Side-chain preferences of an antibody Fv against a phage family protein

The target was a phage family protein from Acetobacteraceae: MLDENKIEQEIVSKKLTAPRLTPEHVRRTIVAEYVGRASDLFHDSPAHESLQCLTIGICVLKNGFTVIGTSACASPENFDAEIGNKIALDNAREKIWALEGYLLRQRLHEGE

The starting antibody Fv, numbered sequentially along its heavy and light chains, was: VH: EVQLLESGGGLVQPGGSLRLSCAASGFKFSIYAMTWVRQAPGKGLEWVSSISDDGGYTYYADSVKGRFTISRDNSKNTLYLQMNSLRAEDTAVYYCAKGGIGLADAGSLQLWGRGTLVTVSS VL: DIQMTQSPSSLSASVGDRVTITCRASQSIDGYLNWYQQKPGKAPKLLIYAASRLESGVPSRFSGSGSGTDFTLTISSLQPEDFATYYCQQNLDIAITFGQGTKLEIK

Modelled complex:
């Protein structure tokens, strides 16, 4: 897996200074994060047993857009909230990278 | 028992080196960003350095860049700070601290160690 | 760097008083503001995160408010154990920064 710091050093040393995404940019687009076990989110009926294995992470972006990531365990006995929360939020953030990458490309295209 | 325990502080001459360790227990160390914060005697809190959960990103205050190196060994649940070319102004209590689980909460320092004193004087 | 300025630098108050400490950021930090309490000889303790959210185990007499550049920590009815130094801290940048501290003393 590529180390983003090593990639940044390579870009700078080769004087590749065109606009690009940074971890700091992605972080600054997030204004709120929420994460929780799906079985705890719905109050109007008994939750289906399968929701005990599902964790939902939500990132709210500065422009109001929302992004969802999930994680799942194979059975309730293997549920680990700490790990599930981490994976769900990481999966949401990966989608933010993709969205911001598309926006950067679009803005560069518009400035042609 | 959820805790962080710093060690490796002591008295050192200017230009010397020290290596601080921070042992973590009672939580899954490898999924949290970690931070060093220092406090000079009678002074406020100063951020020193942070490291991402997998060690892929390291960050330094301008006052320590090029002299200090943060690292972690997730297999040993230990955070490190290598301090080289020490100066009198580096004299402080050094705390390690654990961030929250989310990227937005990485700098919300939920758990602090007791601190270790570093004194730089001739 | 985002600079954090606290006011006042110190204050004296009596048990039972309502106390307010302010913090100003040099630029908008949205709601990325934390508050810490530190007693002499002890490590800081997180009280408030995300400007207004109470950390687990922190008494409800503590509250935080504000967004953008101006933030407030309030203690609704001061208790003897609340005499300490309080720090605000921005959490927008990965290079986090702290205010200079506000020392709260018994009158």
């Amino acid at each position: 897996m590529l180390d983003e710091n090593k990639i940044e050093q390579e870009i700078v040393s080769k004087k590749l200074t065109a606009p690009r995404l940074t971890p700091e940019h992605v972080r600054r687009t997030i204004v709120a994060e929420y994460v929780g076990r799906a079985s705890d989110l719905f109050h109007d009926s008994p939750a289906h047993e399968s929701l005990q294995c599902l964790t939902i992470g939500i990132c709210v972006l500065k422009n109001g857009f929302t992004v969802i990531g999930t994680s799942a365990c194979a059975s309730p006995e293997n549920f680990d909230a700490e790990i599930g929360n981490k994976i769900a939020l990481d999966n949401a953030r990966e989608k933010i990278w993709a969205l911001e990458g598309y926006l950067l490309r679009q803005r560069l295209h518009e400035g042609e | 028992e959820v805790q962080l325990l710093e060690s490796g502080g002591g008295l050192v001459q200017p230009g010397g080196s020290l290596r601080l360790s921070c042992a973590a227990s009672g939580f899954k160390f490898s999924i949290y960003a970690m931070t060093w914060v220092r406090q000079a005697p009678g002074k406020g809190l100063e951020w020193v350095s942070s490291i991402s959960d997998d060690g892929g990103y390291t960050y330094y205050a301008d006052s320590v860049k090029g002299r200090f190196t943060i690292s972690r060994d997730n297999s040993k649940n230990t955070l490190y700070l290598q301090m080289n070319s020490l100066r009198a102004e580096d004299t402080a209590v050094y705390y390690c601290a654990k961030g929250g689980i989310g990227l937005a909460d990485a700098g919300s320092l939920q758990l602090w160690g007791r601190g270790t004193l570093v004194t730089v004087s001739s | 760097d985002i600079q954090m300025t606290q006011s006042p630098s110190s204050l004296s108050a009596s048990v039972g008083d309502r106390v307010t400490i302010t913090c100003r950021a040099s630029q908008s930090i949205d709601g990325y503001l934390n508050w810490y309490q530190q007693k002499p000889g002890k490590a800081p303790k997180l009280l408030i995160y995300a400007a207004s959210r109470l950390e687990s185990g922190v008494p409800s007499r503590f509250s935080g408010s504000g967004s953008g550049t101006d933030f407030t920590l309030t203690i609704s009815s001061l208790q003897p154990e609340d005499f300490a130094t309080y720090y605000c801290q921005q959490n927008l940048d990965i290079a986090i920064t702290f205010g200079q501290g506000t020392k709260l003393e018994i009158k």

All structures and effects on binding were computed with a model, and none was measured.

1. The first candidate changed heavy Tyr59 to His and heavy Leu103 to Asp. Tyr59 had grazed target Glu24, while Leu103, in CDR-H3, had packed against target Arg27 and Arg93 and made backbone hydrogen bonds to Arg27 and Glu33. Predicted binding was reduced, and the starting design remained the baseline. The complex could not be modelled reliably. Leucine may have suited the aliphatic stems of the arginines better than a charge buried near Glu33, although the mutations were not separated.

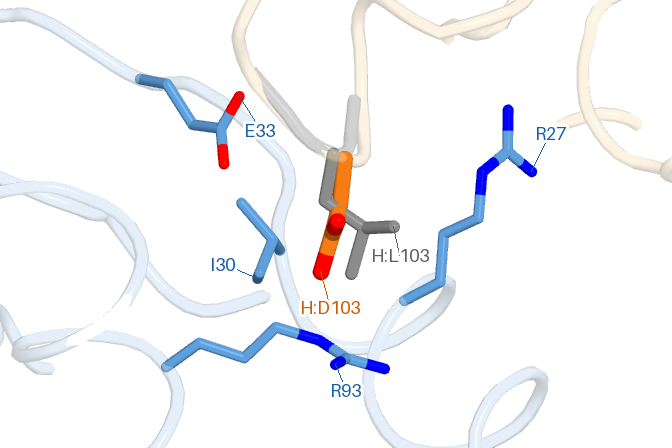
Heavy Leu103 (gray) to Asp (orange), with target Arg27, Ile30, Glu33 and Arg93 (blue). Throughout, dashed lines are the polar contacts of just the one model drawn; the text follows the consensus of the predictions, so the two can differ.

2. Heavy Gly56 to Tyr was paired with light Arg53 to His. The original residues had only brushed target Asp3 and Tyr34, respectively. Predicted binding was essentially unchanged, and neither mutation was kept. The tyrosine rested against target Asn5 and the histidine found no stable partner, suggesting an exchange of minor peripheral contacts.

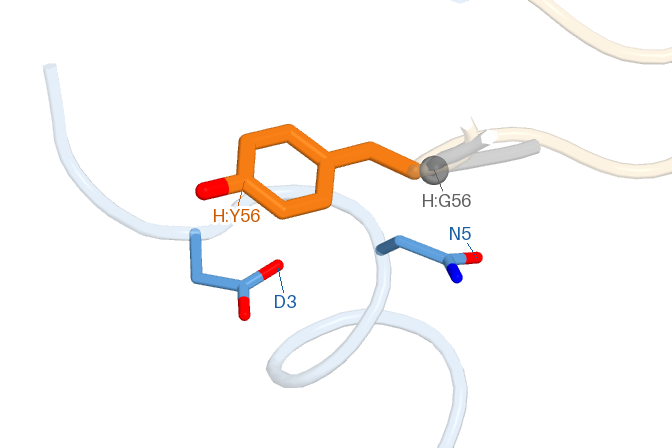
Heavy Gly56 to Tyr, beside target Asp3 and Asn5.

3. Light Asp30 to Glu lengthened a residue salt-bridged to target Lys62, and light Ile94 to Tyr enlarged one lying against target Glu24 and Arg27. Predicted binding stayed level, so the baseline stood. Glutamate preserved the bridge and tyrosine still met Glu24, which probably left the interface chemistry much as before.

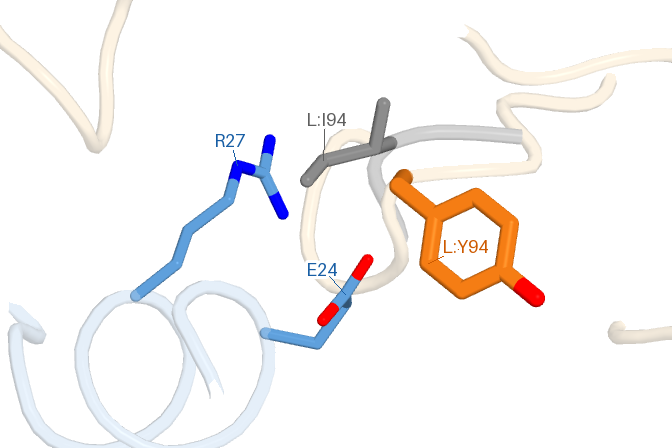
Light Ile94 to Tyr, with target Glu24 and Arg27.

4. In CDR-H1, heavy Ile31 to Tyr accompanied heavy Tyr32 to Asn. Ile31 had contacted target Glu82 and Lys86, and Tyr32 had packed against and hydrogen-bonded to Glu82. With predicted binding about the same, the candidate was set aside. Tyr31 added contact with target Ile83 and a backbone hydrogen bond to Lys86, and heavy Ile101 reached target Leu89. However, Asn32 disengaged, and light Asp30 lost its salt bridge. Gains and losses may have cancelled.

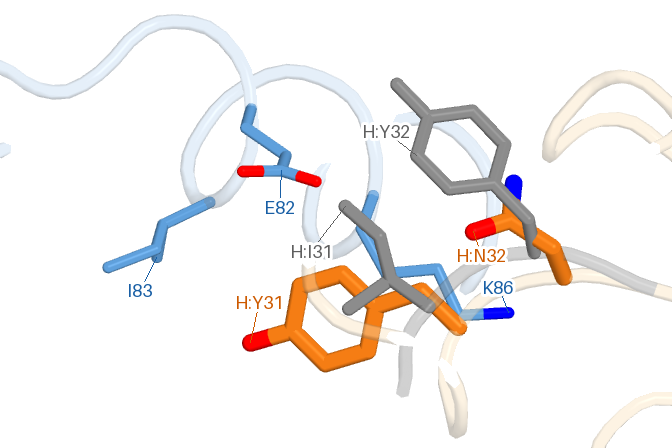
Heavy Ile31 to Tyr and Tyr32 to Asn, with target Glu82, Ile83 and Lys86.

5. The next mutations were heavy Tyr57 to Val and heavy Gly102 to Asp. The tyrosine had lain against target Glu4, Asn5 and Pro23, and the glycine had lightly touched target Glu33, Leu89 and Arg93. Predicted binding was greatly reduced, and both were discarded. No dependable pose emerged. Plausibly, valine could not cover the surface the ring had covered, or aspartate brought bulk and negative charge too near Glu33.

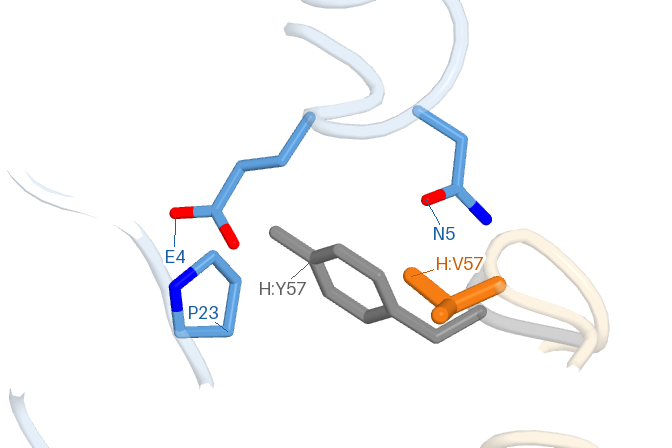
Heavy Tyr57 to Val, overlaid on the baseline pose, with target Glu4, Asn5 and Pro23.

6. Heavy Ile31 to Glu and heavy Asp53 to Trp altered two partners of target Lys86. Ile31 had packed against it and target Glu82, while Asp53 had formed a salt bridge with it, despite lying near target Asp90. The pair sharply reduced predicted binding and was dropped. The binder's placement was uncertain, but repulsion from Glu82 and removal of the bridging carboxylate were both possible causes.

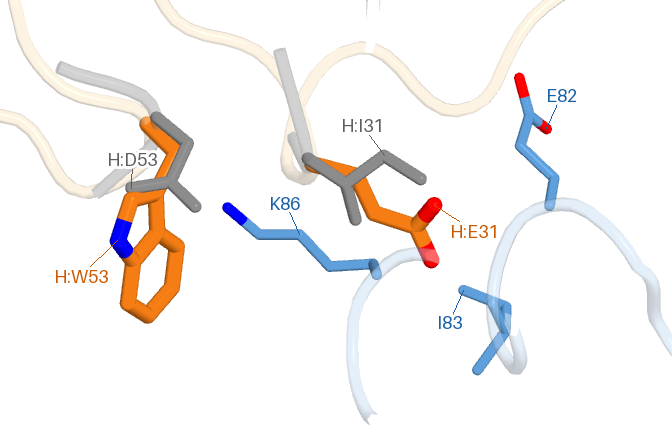
Heavy Asp53 to Trp and Ile31 to Glu, overlaid on the baseline pose, with target Glu82, Ile83 and Lys86.

7. Heavy Lys28 to Thr was combined with light Leu92 to Tyr. Lys28 had rested on target Ile83, and Leu92 on target Arg28, with a backbone hydrogen bond to Arg27. Predicted binding improved, and this candidate became the baseline. Thr28 retained the Ile83 contact and bonded to target Glu82 through both side chain and backbone, while Tyr92 added a backbone bond to Arg28. Heavy Ala104 gained contact with target Ile30, although heavy Leu103 and light Asn91 each lost a bond to target Arg27. A short hydroxyl side chain probably suited the Glu82 carboxylate, but either mutation could have contributed.

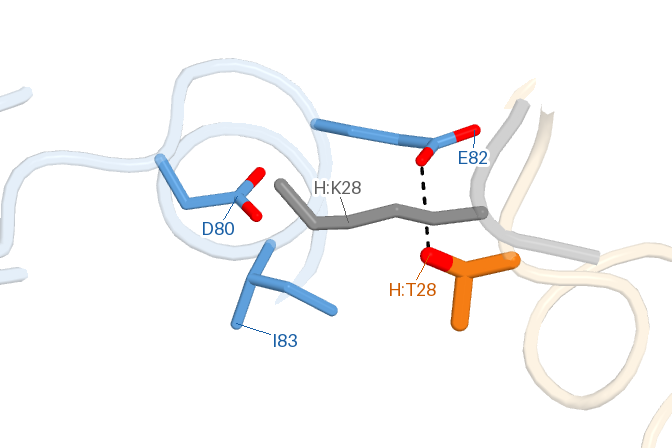
Heavy Lys28 to Thr, near target Asp80, Glu82 and Ile83.

8. Heavy Ile31 to Phe and light Tyr32 to Arg followed. In the baseline, Ile31 had contacted target Glu82, Ile83 and Lys86, and light Tyr32 had hydrogen-bonded to the target backbone at Arg27 and Ile30. The result was improved predicted binding, and both were carried forward. Phe31 kept the packing and added a backbone bond to Lys86. Arg32 kept both hydrogen bonds and engaged target Arg28 through packing and a bond to its backbone, while heavy Leu103 reached target Val26. The guanidinium group may have suited carbonyls at the end of this helix well enough to offset the like charge of Arg27, though its share of the gain was not isolated.

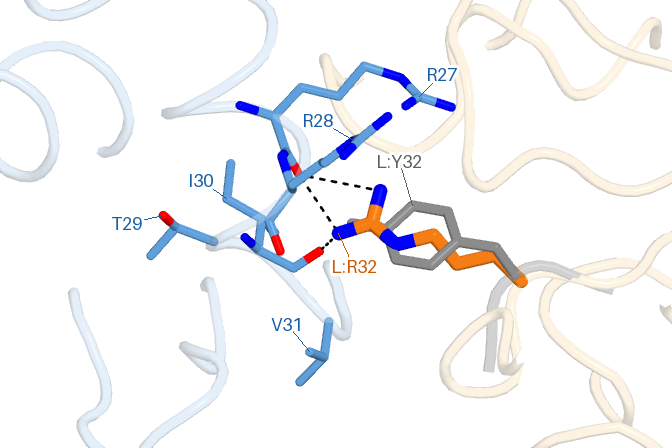
Light Tyr32 to Arg, along target Arg27 through Val31.

9. This candidate carried heavy Gly102 to Ser and light Ile94 to Tyr. Gly102 had skimmed target Glu33 and Leu89, and Ile94 had met target Glu24 through packing and a backbone hydrogen bond. Predicted binding was reduced, leaving the baseline in place. Tyr94 kept only the packing. Ser102 bonded to Glu33, but neighbouring heavy Leu103 lost its own bond to that residue and its contacts with target Val26 and Ile30. Since Tyr94 had been tolerated earlier, disturbance of CDR-H3 by the serine seemed the likelier cause.

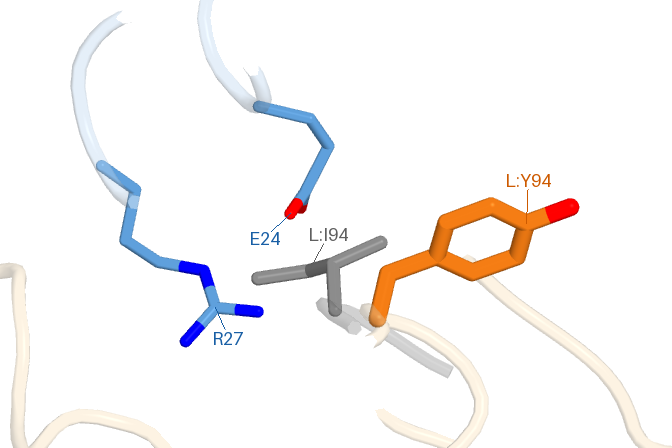
Light Ile94 to Tyr, beside target Glu24 and Arg27.

10. Heavy Asp53 to Trp and light Asp93 to Tyr replaced residues salt-bridged to target Lys86 and Arg28, respectively; Asp93 had also sat near target Glu24. Reduced predicted binding ruled out the pair. Trp53 scarcely reached Lys86, Tyr93 lay against Arg28, and light Arg32 lost its hold on that arginine. Aromatic bulk apparently did not substitute for charge pairing at one or both sites.

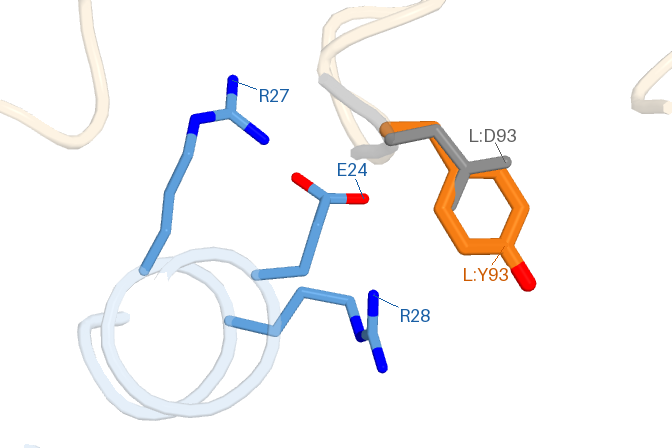
Light Asp93 to Tyr, with target Glu24, Arg27 and Arg28.

11. Heavy Ala33 to Tyr was tested with light Ile94 to Tyr. Ala33 had made no lasting target contact, whereas Ile94 had packed against and bonded to target Glu24. Predicted binding was effectively unchanged, and the baseline was retained. Tyr33 also lacked a partner, and Tyr94 exchanged the backbone bond for contact with target Arg27, seemingly an even trade.

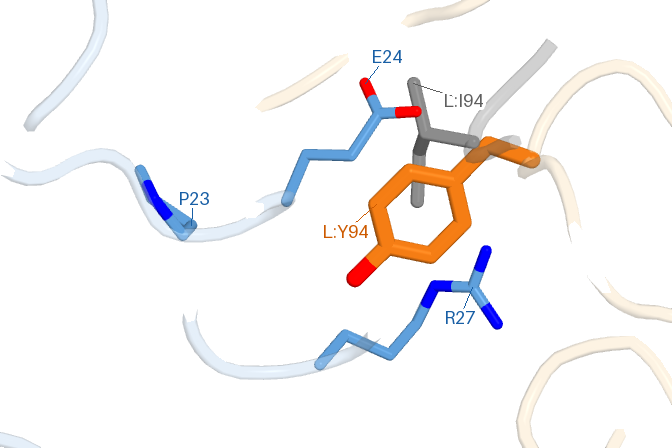
Light Ile94 to Tyr, with target Pro23, Glu24 and Arg27.

12. Light Ile94 to Tyr, at the same contact with target Glu24, was then joined by heavy Ala106 to Glu, at a position without a steady partner. Predicted binding showed no clear change, and neither was adopted. Glu106 remained unengaged, while Tyr94 kept the backbone bond and spread across target Pro23, Glu24 and Arg27. Broader coverage of this patch appeared to add little.

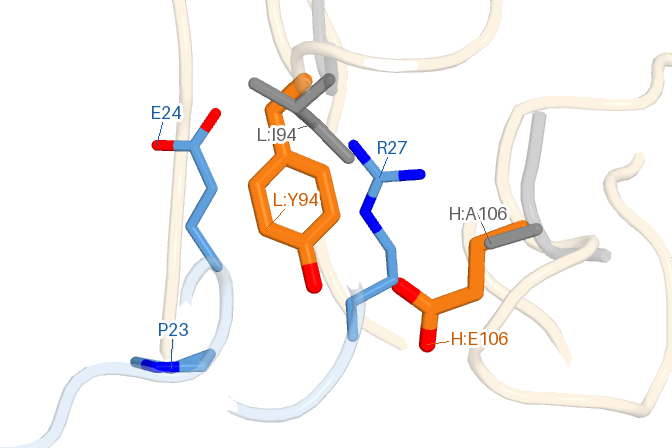
Light Ile94 to Tyr and heavy Ala106 to Glu, with target Pro23, Glu24 and Arg27.

13. Heavy Thr58 to Tyr came with the reversion of light Tyr92 to Leu. Thr58 had lacked stable contact, and Tyr92 had packed against target Arg28 with a backbone bond to Arg27. Together they improved predicted binding and defined a new baseline. Tyr58 lay against target Asp3 and Asn5, hydrogen-bonding to the former and, through backbone, to the latter. Leu92 preserved its predecessor's contacts. Elsewhere, heavy Leu103 and Asp105 gained backbone bonds to target Arg27 and Glu33, respectively, and light Asp30 met target Val31, while light Arg32 and Ile94 gave up some interactions. The long, polar ring's reach to the target's N-terminal segment offered a likely explanation, although the reversion may also have helped.

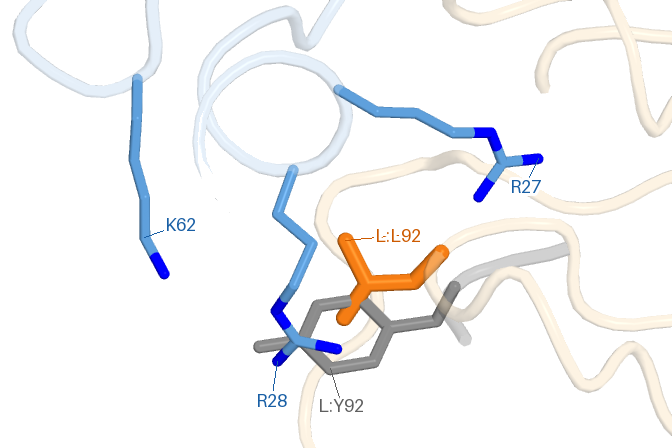
Light Tyr92 to Leu, with target Arg27, Arg28 and Lys62.

14. Heavy Tyr57 to Phe and heavy Tyr59 to Phe each removed a hydroxyl from CDR-H2. Tyr57 had rested on target Glu4 and Pro23, and Tyr59 had just reached Pro23. Predicted binding was reduced, so both tyrosines stayed. Phe57 packed as before and Phe59 lost its marginal contact. These small differences did not explain the result.

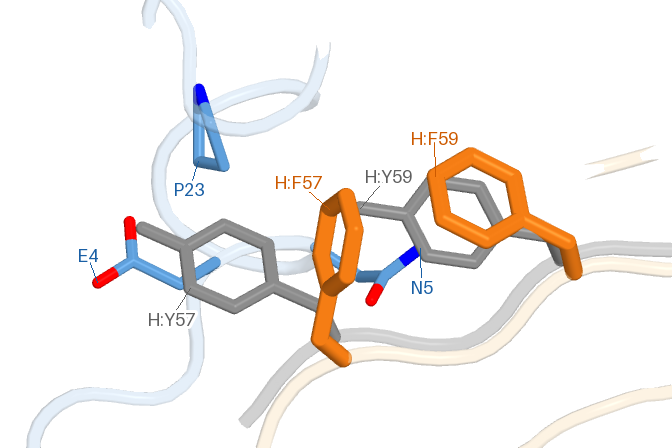
Heavy Tyr57 to Phe and Tyr59 to Phe, with target Glu4, Asn5 and Pro23.

15. Heavy Phe31 to Leu was paired with light Arg32 to Tyr. Phe31 had engaged target Glu82, Ile83 and Lys86, while Arg32 had bonded to the target backbone at Arg27 and Ile30 and lain against Val31. Predicted binding was strongly reduced, and the baseline held. Leu31 kept the same partners and light Tyr32 the same hydrogen bonds, but neither Tyr32 nor light Asp30 packed against Val31. Heavy Ile101 also lost target Asn85, and heavy Asp105 its bond to target Glu33. The arginine, the phenyl ring or both may have supported the fit of neighbouring loops.

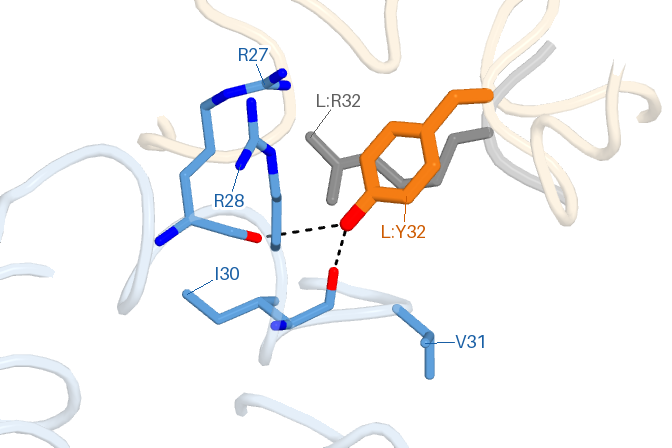
Light Arg32 to Tyr, with target Arg27, Arg28, Ile30 and Val31.

16. Heavy Gly107 to Arg changed a residue in glancing contact with target Arg27, and light Arg32 to Leu changed the partner of target Arg27, Ile30 and Val31. A large reduction in predicted binding followed, and neither was retained. The binder shifted, leaving Arg107 without steady contact and Leu32 only grazing target Val31, Ala32 and Tyr34. Despite some new contacts elsewhere, heavy Phe31 and Leu103 lost backbone bonds. Leucine's side chain could not donate hydrogen bonds, which probably removed an anchor, although replacing the glycine could also have distorted CDR-H3.

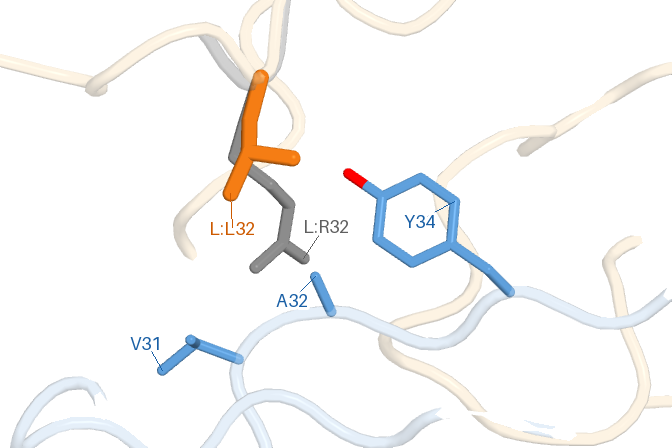
Light Arg32 to Leu, with the baseline binder overlaid on the candidate's pose, near target Val31, Ala32 and Tyr34.

17. Heavy Phe31 to Tyr was combined with light Ile94 to Arg. Phe31 had covered target Glu82, Ile83 and Lys86, and Ile94 had touched target Glu24 and Arg27. Predicted binding was reduced, and the candidate was not kept. Tyr31 reproduced the phenylalanine's contacts. Arg94 packed against Glu24 and made a backbone bond to it but left Arg27, to which heavy Leu103 also lost its bond. Positive charge at this position may have unsettled Arg27, though a cost from the added hydroxyl could not be excluded.

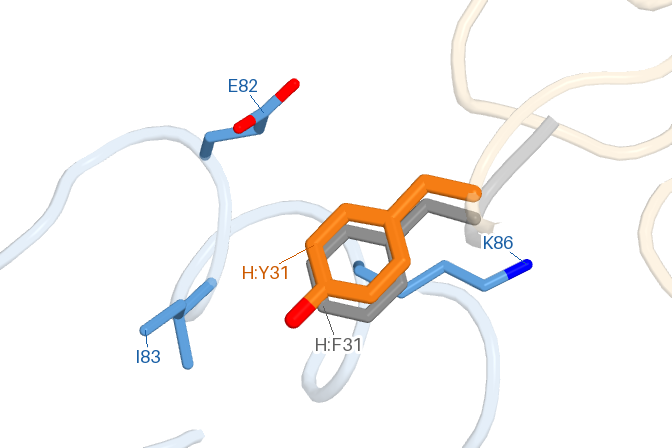
Heavy Phe31 to Tyr, with target Glu82, Ile83 and Lys86.

Candidate 13 was the best overall, with a confidently modelled interface and greatly improved predicted binding relative to the start. It carried heavy Lys28 to Thr, Ile31 to Phe and Thr58 to Tyr, together with light Tyr32 to Arg.

Its sequence was: VH: EVQLLESGGGLVQPGGSLRLSCAASGFTFSFYAMTWVRQAPGKGLEWVSSISDDGGYYYYADSVKGRFTISRDNSKNTLYLQMNSLRAEDTAVYYCAKGGIGLADAGSLQLWGRGTLVTVSS VL: DIQMTQSPSSLSASVGDRVTITCRASQSIDGRLNWYQQKPGKAPKLLIYAASRLESGVPSRFSGSGSGTDFTLTISSLQPEDFATYYCQQNLDIAITFGQGTKLEIK

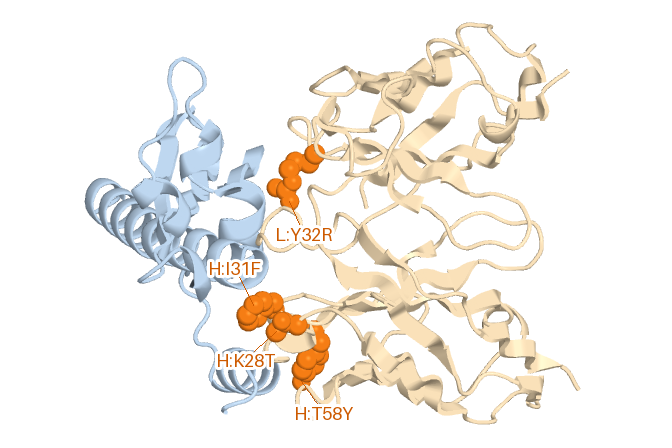
The final complex, with the target pale blue, the binder pale orange and side chains differing from the start as orange spheres.

The predictions favored a binder that engaged three target regions, although paired mutations left individual contributions inferred. At the target helix bearing Glu82 and Lys86, they favored hydrogen-bonding hydroxyls at heavy Thr28 and Tyr32, an aromatic ring at heavy Phe31 and a carboxylate at heavy Asp53. Near the target's N-terminus, they favored tyrosines at heavy positions 57 to 59. Along target Glu24 to Glu33, they favored hydrophobic heavy Leu103, acidic light Asp93 and a long hydrogen-bond donor, light Arg32, directed at the target backbone. Light position 94 accepted isoleucine or tyrosine, and light position 30 either acidic residue opposite target Lys62. The predictions disfavored candidates that replaced the bridging aspartates with aromatics, added a side chain at heavy Gly102, placed an acid at heavy position 31 or 103, removed light Arg32, or put arginine at light position 94.